# Reading a minibinder's interface with a JAB domain protein

The target is a JAB domain-containing protein from Pseudomonadota: MASPLTRLLGWLFGPPPRLRCRRSIWADGVRQLERRTRGGRQESGAYLLGTELPDGGRRILEFVYYDDIDPRALETGEVTIRQTALPRLWEHCRMRGYGVVADVHVHPGSCRQSPSDMASPVMPRAGHIAMILPDFATGAPEPGAIGIYEFLGGGRWADHSAAGRRFVKLEDGA

The starting design is a 70-residue minibinder: MTKEEFVEKFKIENGISEEQATNAYDSAKNVWPGAGSSSDLSDEELEEIAKDFLDEFLKNGNEWKKRRDR

The binder's second and third helices rest against the target's Q83, L86, W90 and the M123–R125 loop. A binder loop reaches the target's strands at V100 and E52, while a strand near the binder's C-terminus pairs with target V79 and I81.

All structures and outcomes here are computed, with no experimental check. Each trial modifies the incumbent, the best design so far.

## 1. P33→I

How does P33→I affect binding to the target?

Result: Unfavourably; predicted binding suffers. The binder's loop proline only grazes target E52 and R125, and with isoleucine the binder cannot be placed confidently. Such light contact hardly explains the loss, so proline's restriction of the backbone may be what matters.

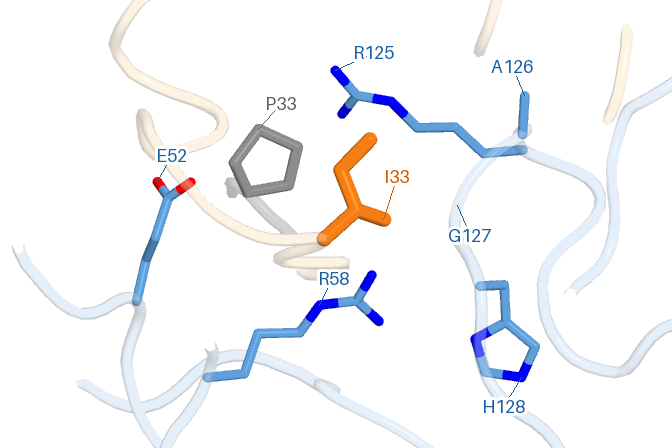
P33→I on the earlier design's pose near target E52, R58 and R125–H128, with the old side chain gray, the new one orange and target residues blue. The close-ups each come from a single predicted structure, whose polar contacts are dashed; the discussion ignores those that don't recur across predictions.

## 2. N30→I + W32→Q

Does N30→I + W32→Q hurt binding?

Result: Yes, it is predicted to hurt. In the incumbent, N30 lies against target W90, W32 lies against target R58 and G127, and both make backbone hydrogen bonds with target V100. The variant has no reliable pose. Losing a large aromatic surface is a plausible cause, but the two changes cannot be separated.

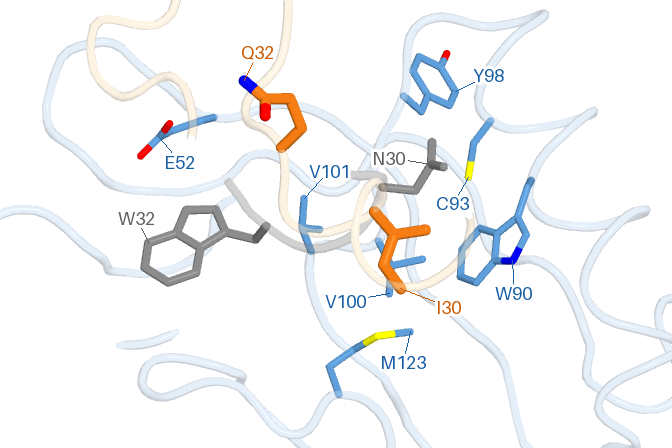
N30→I + W32→Q on the earlier design's pose, near target W90, Y98, V100 and M123.

## 3. S27→E + F57→Q

Does S27→E + F57→Q make this a weaker binder?

Result: Yes, much weaker in the prediction. S27 on the binder's second helix touches target W90, and F57 on its third covers target Q83 and L86. Afterwards the binder's placement is uncertain. A charge beside tryptophan and an amide beside leucine could each be costly.

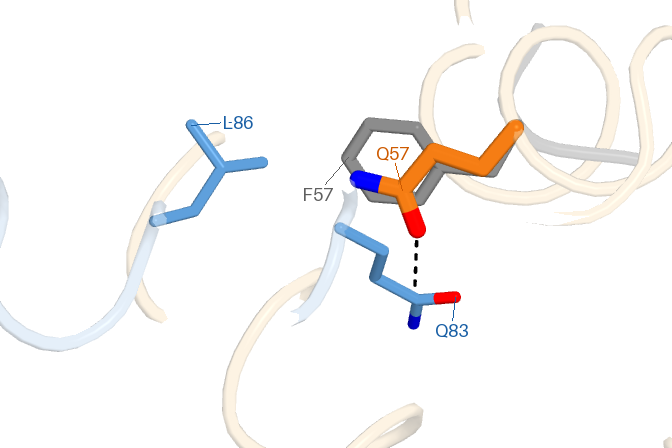
F57→Q beside target Q83 and L86.

## 4. E63→S

Is the binder improved by E63→S?

Result: It appears so; computed binding improves, and this becomes the incumbent. On the binder's strand, glutamate rests against target T80 and R82, whereas serine only brushes T80–Q83. Further along, binder K66 gains a salt bridge with target D117 and contact with S120. The smaller residue may let the strand settle better, since its own contacts do not explain the gain.

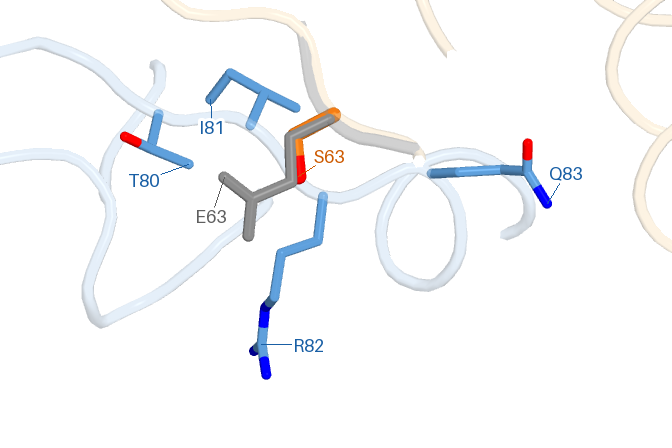
E63→S alongside target T80, I81, R82 and Q83.

## 5. S27→R

How does S27→R fare against the incumbent?

Result: It fares worse in the model. Arginine keeps serine's contact with target W90, reaches M123 and hydrogen-bonds to the V122 backbone. However, binder D52 leaves target P124, and binder N62 stops resting on target Q83. A long side chain here may push neighbouring parts of the interface apart.

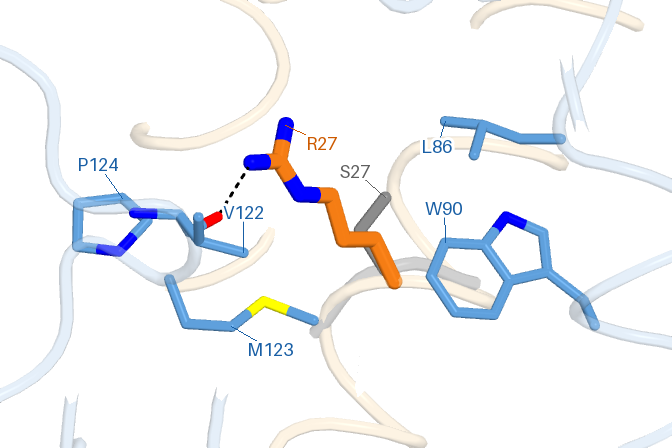
S27→R among target L86, W90 and V122–P124.

## 6. N30→F

Is the effect of N30→F on affinity positive, negative or null?

Result: Positive, as predicted, and the change is kept. Like asparagine, phenylalanine touches target W90 and C93 and retains the backbone bond with V100. It also reaches target R94, while binder E56 regains contact with target P124. An aromatic ring probably suits the largely nonpolar surface of W90, C93 and the R94 stem better than a small amide.

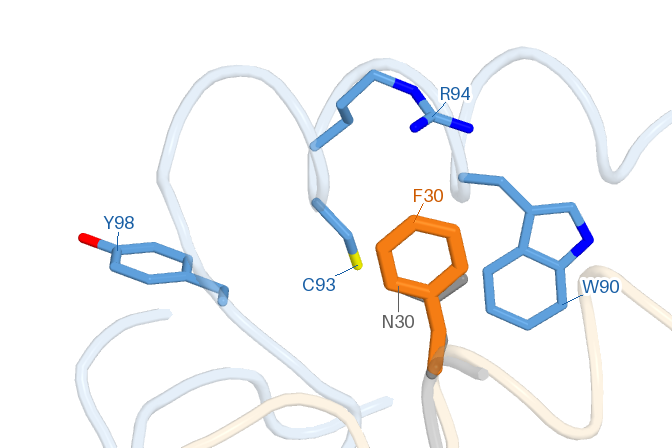
N30→F beside target W90, C93, R94 and Y98.

## 7. E56→G + K66→A

What does E56→G + K66→A do to binding?

Result: Modelled binding suffers. Glycine gives up the third helix's contact from E56 to target P124. On the binder's strand, alanine still pairs with target V79 but loses lysine's salt bridges to target E43 and D117 and its hydrogen bond to H105. Either loss could matter, and glycine may also loosen the helix.

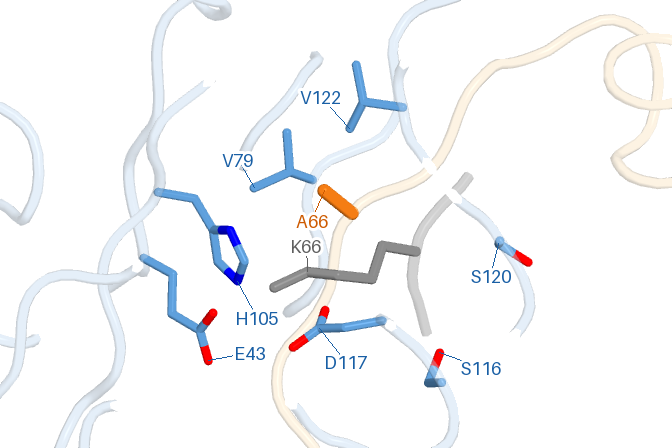
K66→A near target E43, V79, H105 and D117.

## 8. P33→K

Does P33→K hurt binding?

Result: Yes, the prediction says it does. Proline now rests on target R125, while lysine only skims target E52 and forms no salt bridge. Next door, binder W32 loses contact with target V101. As with isoleucine, removing proline may disturb the loop's shape.

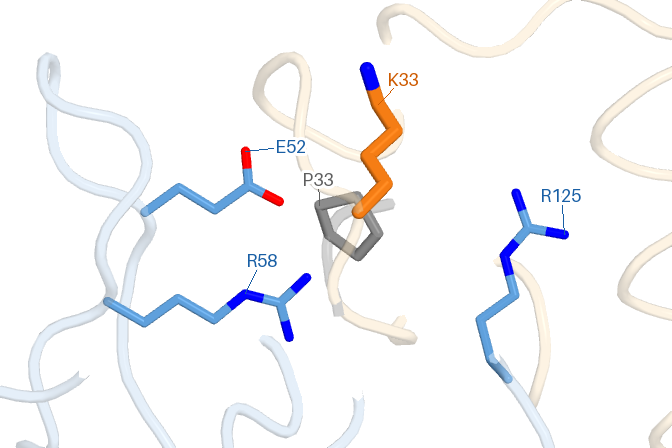
P33→K near target E52, R58 and R125.

## 9. F53→L

Does F53→L weaken the binder?

Result: Yes, it is expected to bind more weakly. Phenylalanine on the third helix covers target M123 and P124, but leucine reaches only P124. A new salt bridge from binder D26 to target R94 does not compensate. Hydrophobicity alone seems insufficient here without the ring's reach.

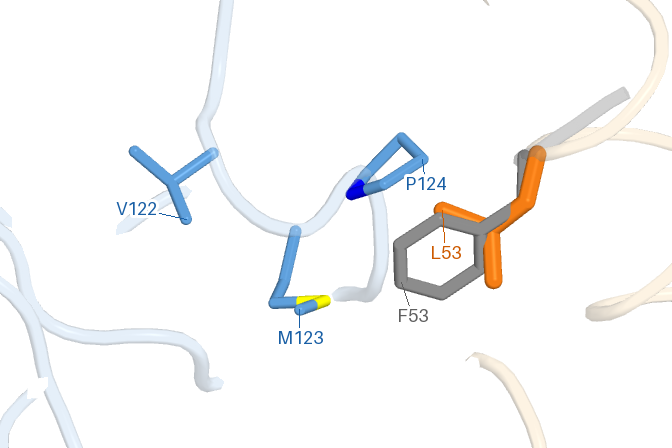
F53→L facing target V122, M123 and P124.

## 10. R67→M

Is the binder improved by R67→M?

Result: It appears not; predicted binding is about the same, so the incumbent stays. Both residues hydrogen-bond to target S116 through their backbone, which probably explains the tolerance at this strand position. Small losses elsewhere, including binder E56's contact with target P124, have little apparent cost.

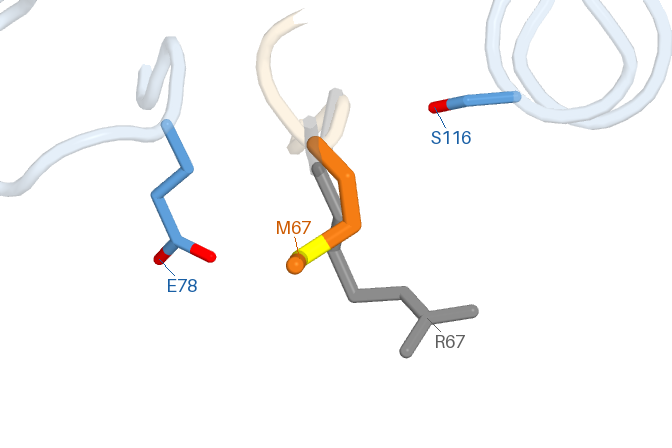
R67→M near target E78 and S116.

## 11. N62→T

How does N62→T compare with the incumbent?

Result: Its computed binding is worse. Just before the binder's strand, asparagine rests on target Q83 and shares a backbone hydrogen bond with it. Threonine barely reaches I81–Q83, and binder W64, K65 and K66 lose hydrogen bonds to target P121, S120 and H105, respectively. Branching close to the backbone may disfavour the shape that lines up the strand.

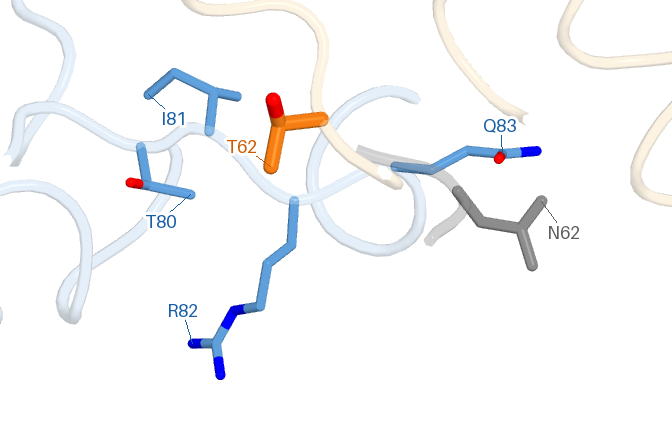
N62→T beside target T80–Q83, with the old binder overlaid on the new pose.

## 12. K66→G

Is K66→G positive, negative or null for affinity?

Result: Negative, according to the prediction. Glycine preserves the backbone pairing with target V79 but abandons lysine's contacts with target E43, H105, S116 and D117. This change comes alone, so it suggests that pairing needs support from a side chain reaching the acidic residues. Glycine's flexibility may add to the cost.

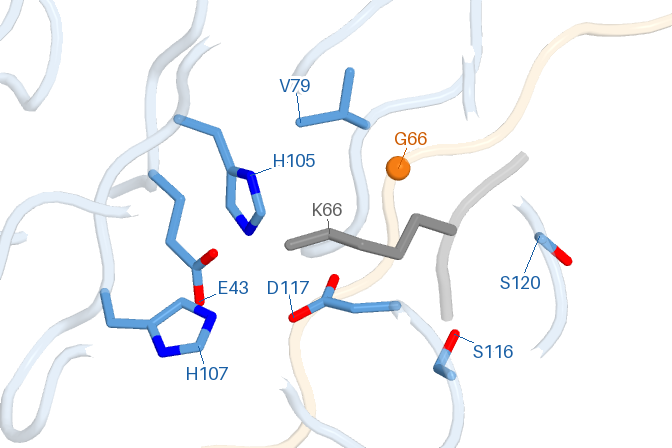
K66→G among target E43, V79, H105, H107 and D117.

## 13. R68→L

What effect does R68→L have on binding?

Result: Neutral; predicted binding is essentially unaltered, and arginine stays. Just beyond the binder's strand, arginine touches target G77 and hydrogen-bonds to its backbone. Leucine bonds there backbone to backbone and spreads over target E43, E78 and V79. Meanwhile binder W64 loses contact with target S120, and K66 with S116, so gains and losses may cancel.

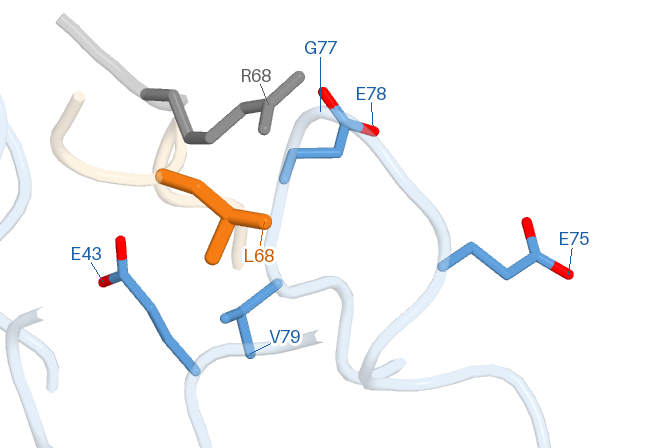
R68→L near target E43 and G77–V79.

## 14. E56→R

Does E56→R hurt binding?

Result: Yes, modelled binding declines. Arginine retains glutamate's contact with target P124 and adds a hydrogen bond to the P121 backbone. Binder W64, however, loses its own bond to that backbone and its contact with target S120. The newcomer may be competing with a more useful interaction.

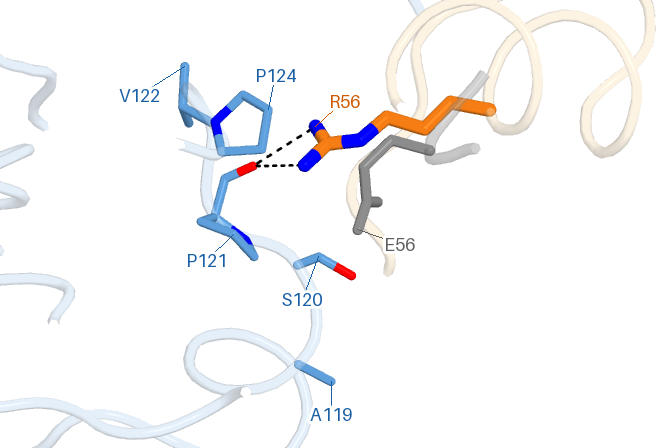
E56→R beside target A119–V122 and P124.

## 15. G34→E + K66→R

Does G34→E + K66→R make this a weaker binder?

Result: No, a stronger one by prediction, and both changes enter the incumbent. In the binder's loop, glycine has no stable contact, and glutamate only brushes target E52 and R58. On the strand, arginine keeps the V79 pairing, H105 contact and D117 salt bridge with the target, and rests on S120. It lacks lysine's E43 salt bridge and H105 hydrogen bond. Neither change is tested alone, and the contacts do not reveal which helps.

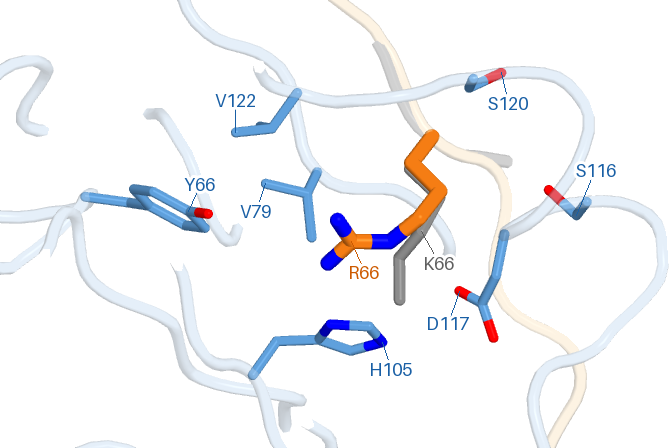
K66→R near target Y66, V79, H105, D117 and S120.

## 16. P33→K

Is the new incumbent improved by P33→K?

Result: It appears not; predicted binding worsens. Proline now sits along target R125–H128, whereas lysine touches target E52 and bonds to it through the backbone. Binder V31 and W32 lose their backbone bonds to target R125 and R58, respectively. Proline again seems to hold its neighbours in position.

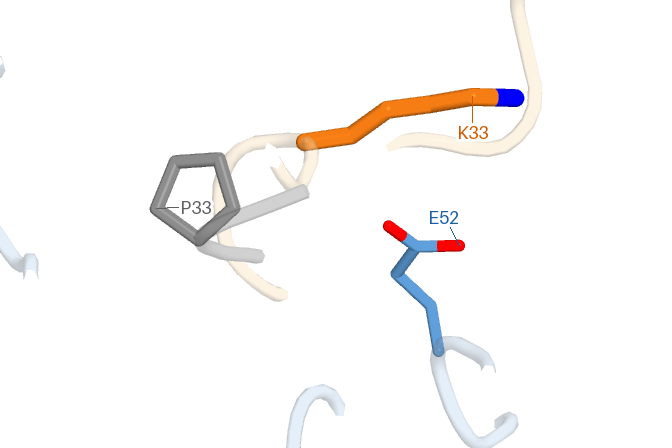
P33→K near target E52, with the old binder overlaid on the new pose.

## 17. R66→P

How does R66→P fare against the incumbent?

Result: Far worse in the prediction. Of arginine's target contacts, only S120 survives; the D117 salt bridge, H105 contact and V79 pairing disappear. Binder W64 also loses its bonds to target S120 and P121. Proline has no backbone NH to donate and fits poorly in paired strands, which may explain why it costs more than glycine did.

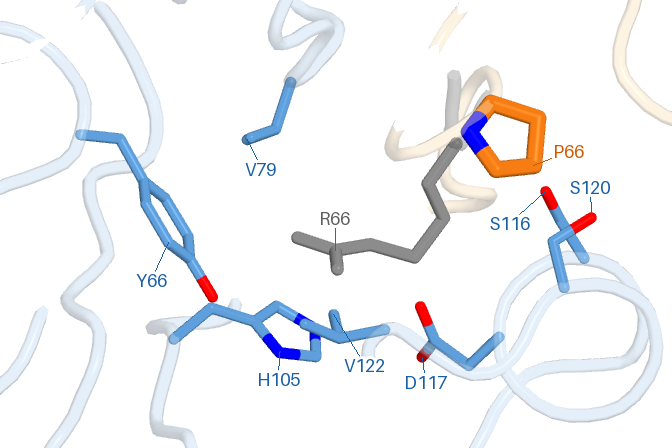
R66→P near target V79, H105, D117 and S120.

## 18. D26→E + P33→K

Is the effect of D26→E + P33→K positive, negative or null?

Result: Strongly negative for predicted affinity. On the binder's second helix, glutamate keeps aspartate's contact with target W90 and adds a salt bridge to R94. Lysine gives up proline's seat on target R125–H128 and hardly touches E52. The drop exceeds that for P33→K alone, so D26→E may add harm in this pairing, though its contacts do not show how.

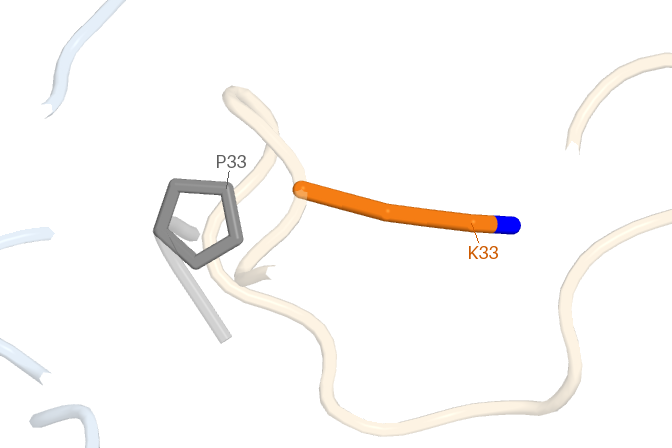
P33→K with the old binder overlaid on the new pose, and no target residue close enough to draw.

## What the target wants

The best design comes from trial 15 and carries N30→F + G34→E + E63→S + K66→R. It has a confidently modelled interface and is predicted to bind far better than the start.

Its sequence is: MTKEEFVEKFKIENGISEEQATNAYDSAKFVWPEAGSSSDLSDEELEEIAKDFLDEFLKNGNSWKRRRDR

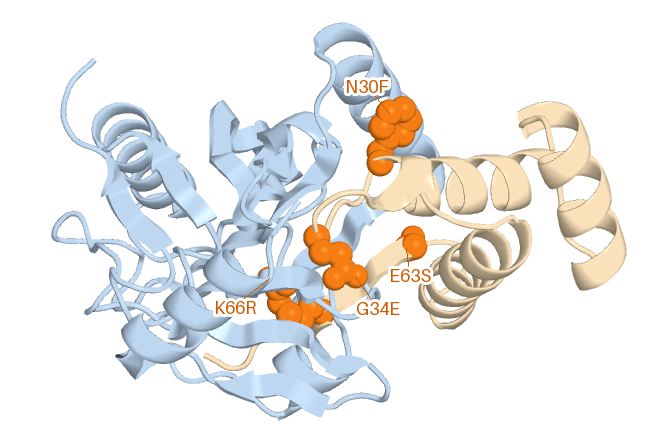
The final complex, with the target pale blue, the binder pale orange and side chains that differ from the start as orange spheres.

The predictions favor aromatic cover for the target's nonpolar surfaces: binder F30 on target W90, C93 and R94, and binder F53 on target M123 and P124. Binder W32, F57 and W64 also make substantial contacts, though none is tested alone. Beside target W90, position 27 does better with serine than with either long, charged replacement.

They also favor a well-seated binder strand along target V79–I81, with asparagine at 62, a small serine at 63 and a long, positive side chain at 66 reaching target D117. Positions 67 and 68 tolerate the nonpolar replacements tried. In the binder's loop, proline at 33 is preferred every time it is tested.

The modelled outcomes argue against proline or glycine at 66, a smaller side chain at 53 and arginine at 27 or 56, where a new hydrogen bond comes at the expense of existing contacts.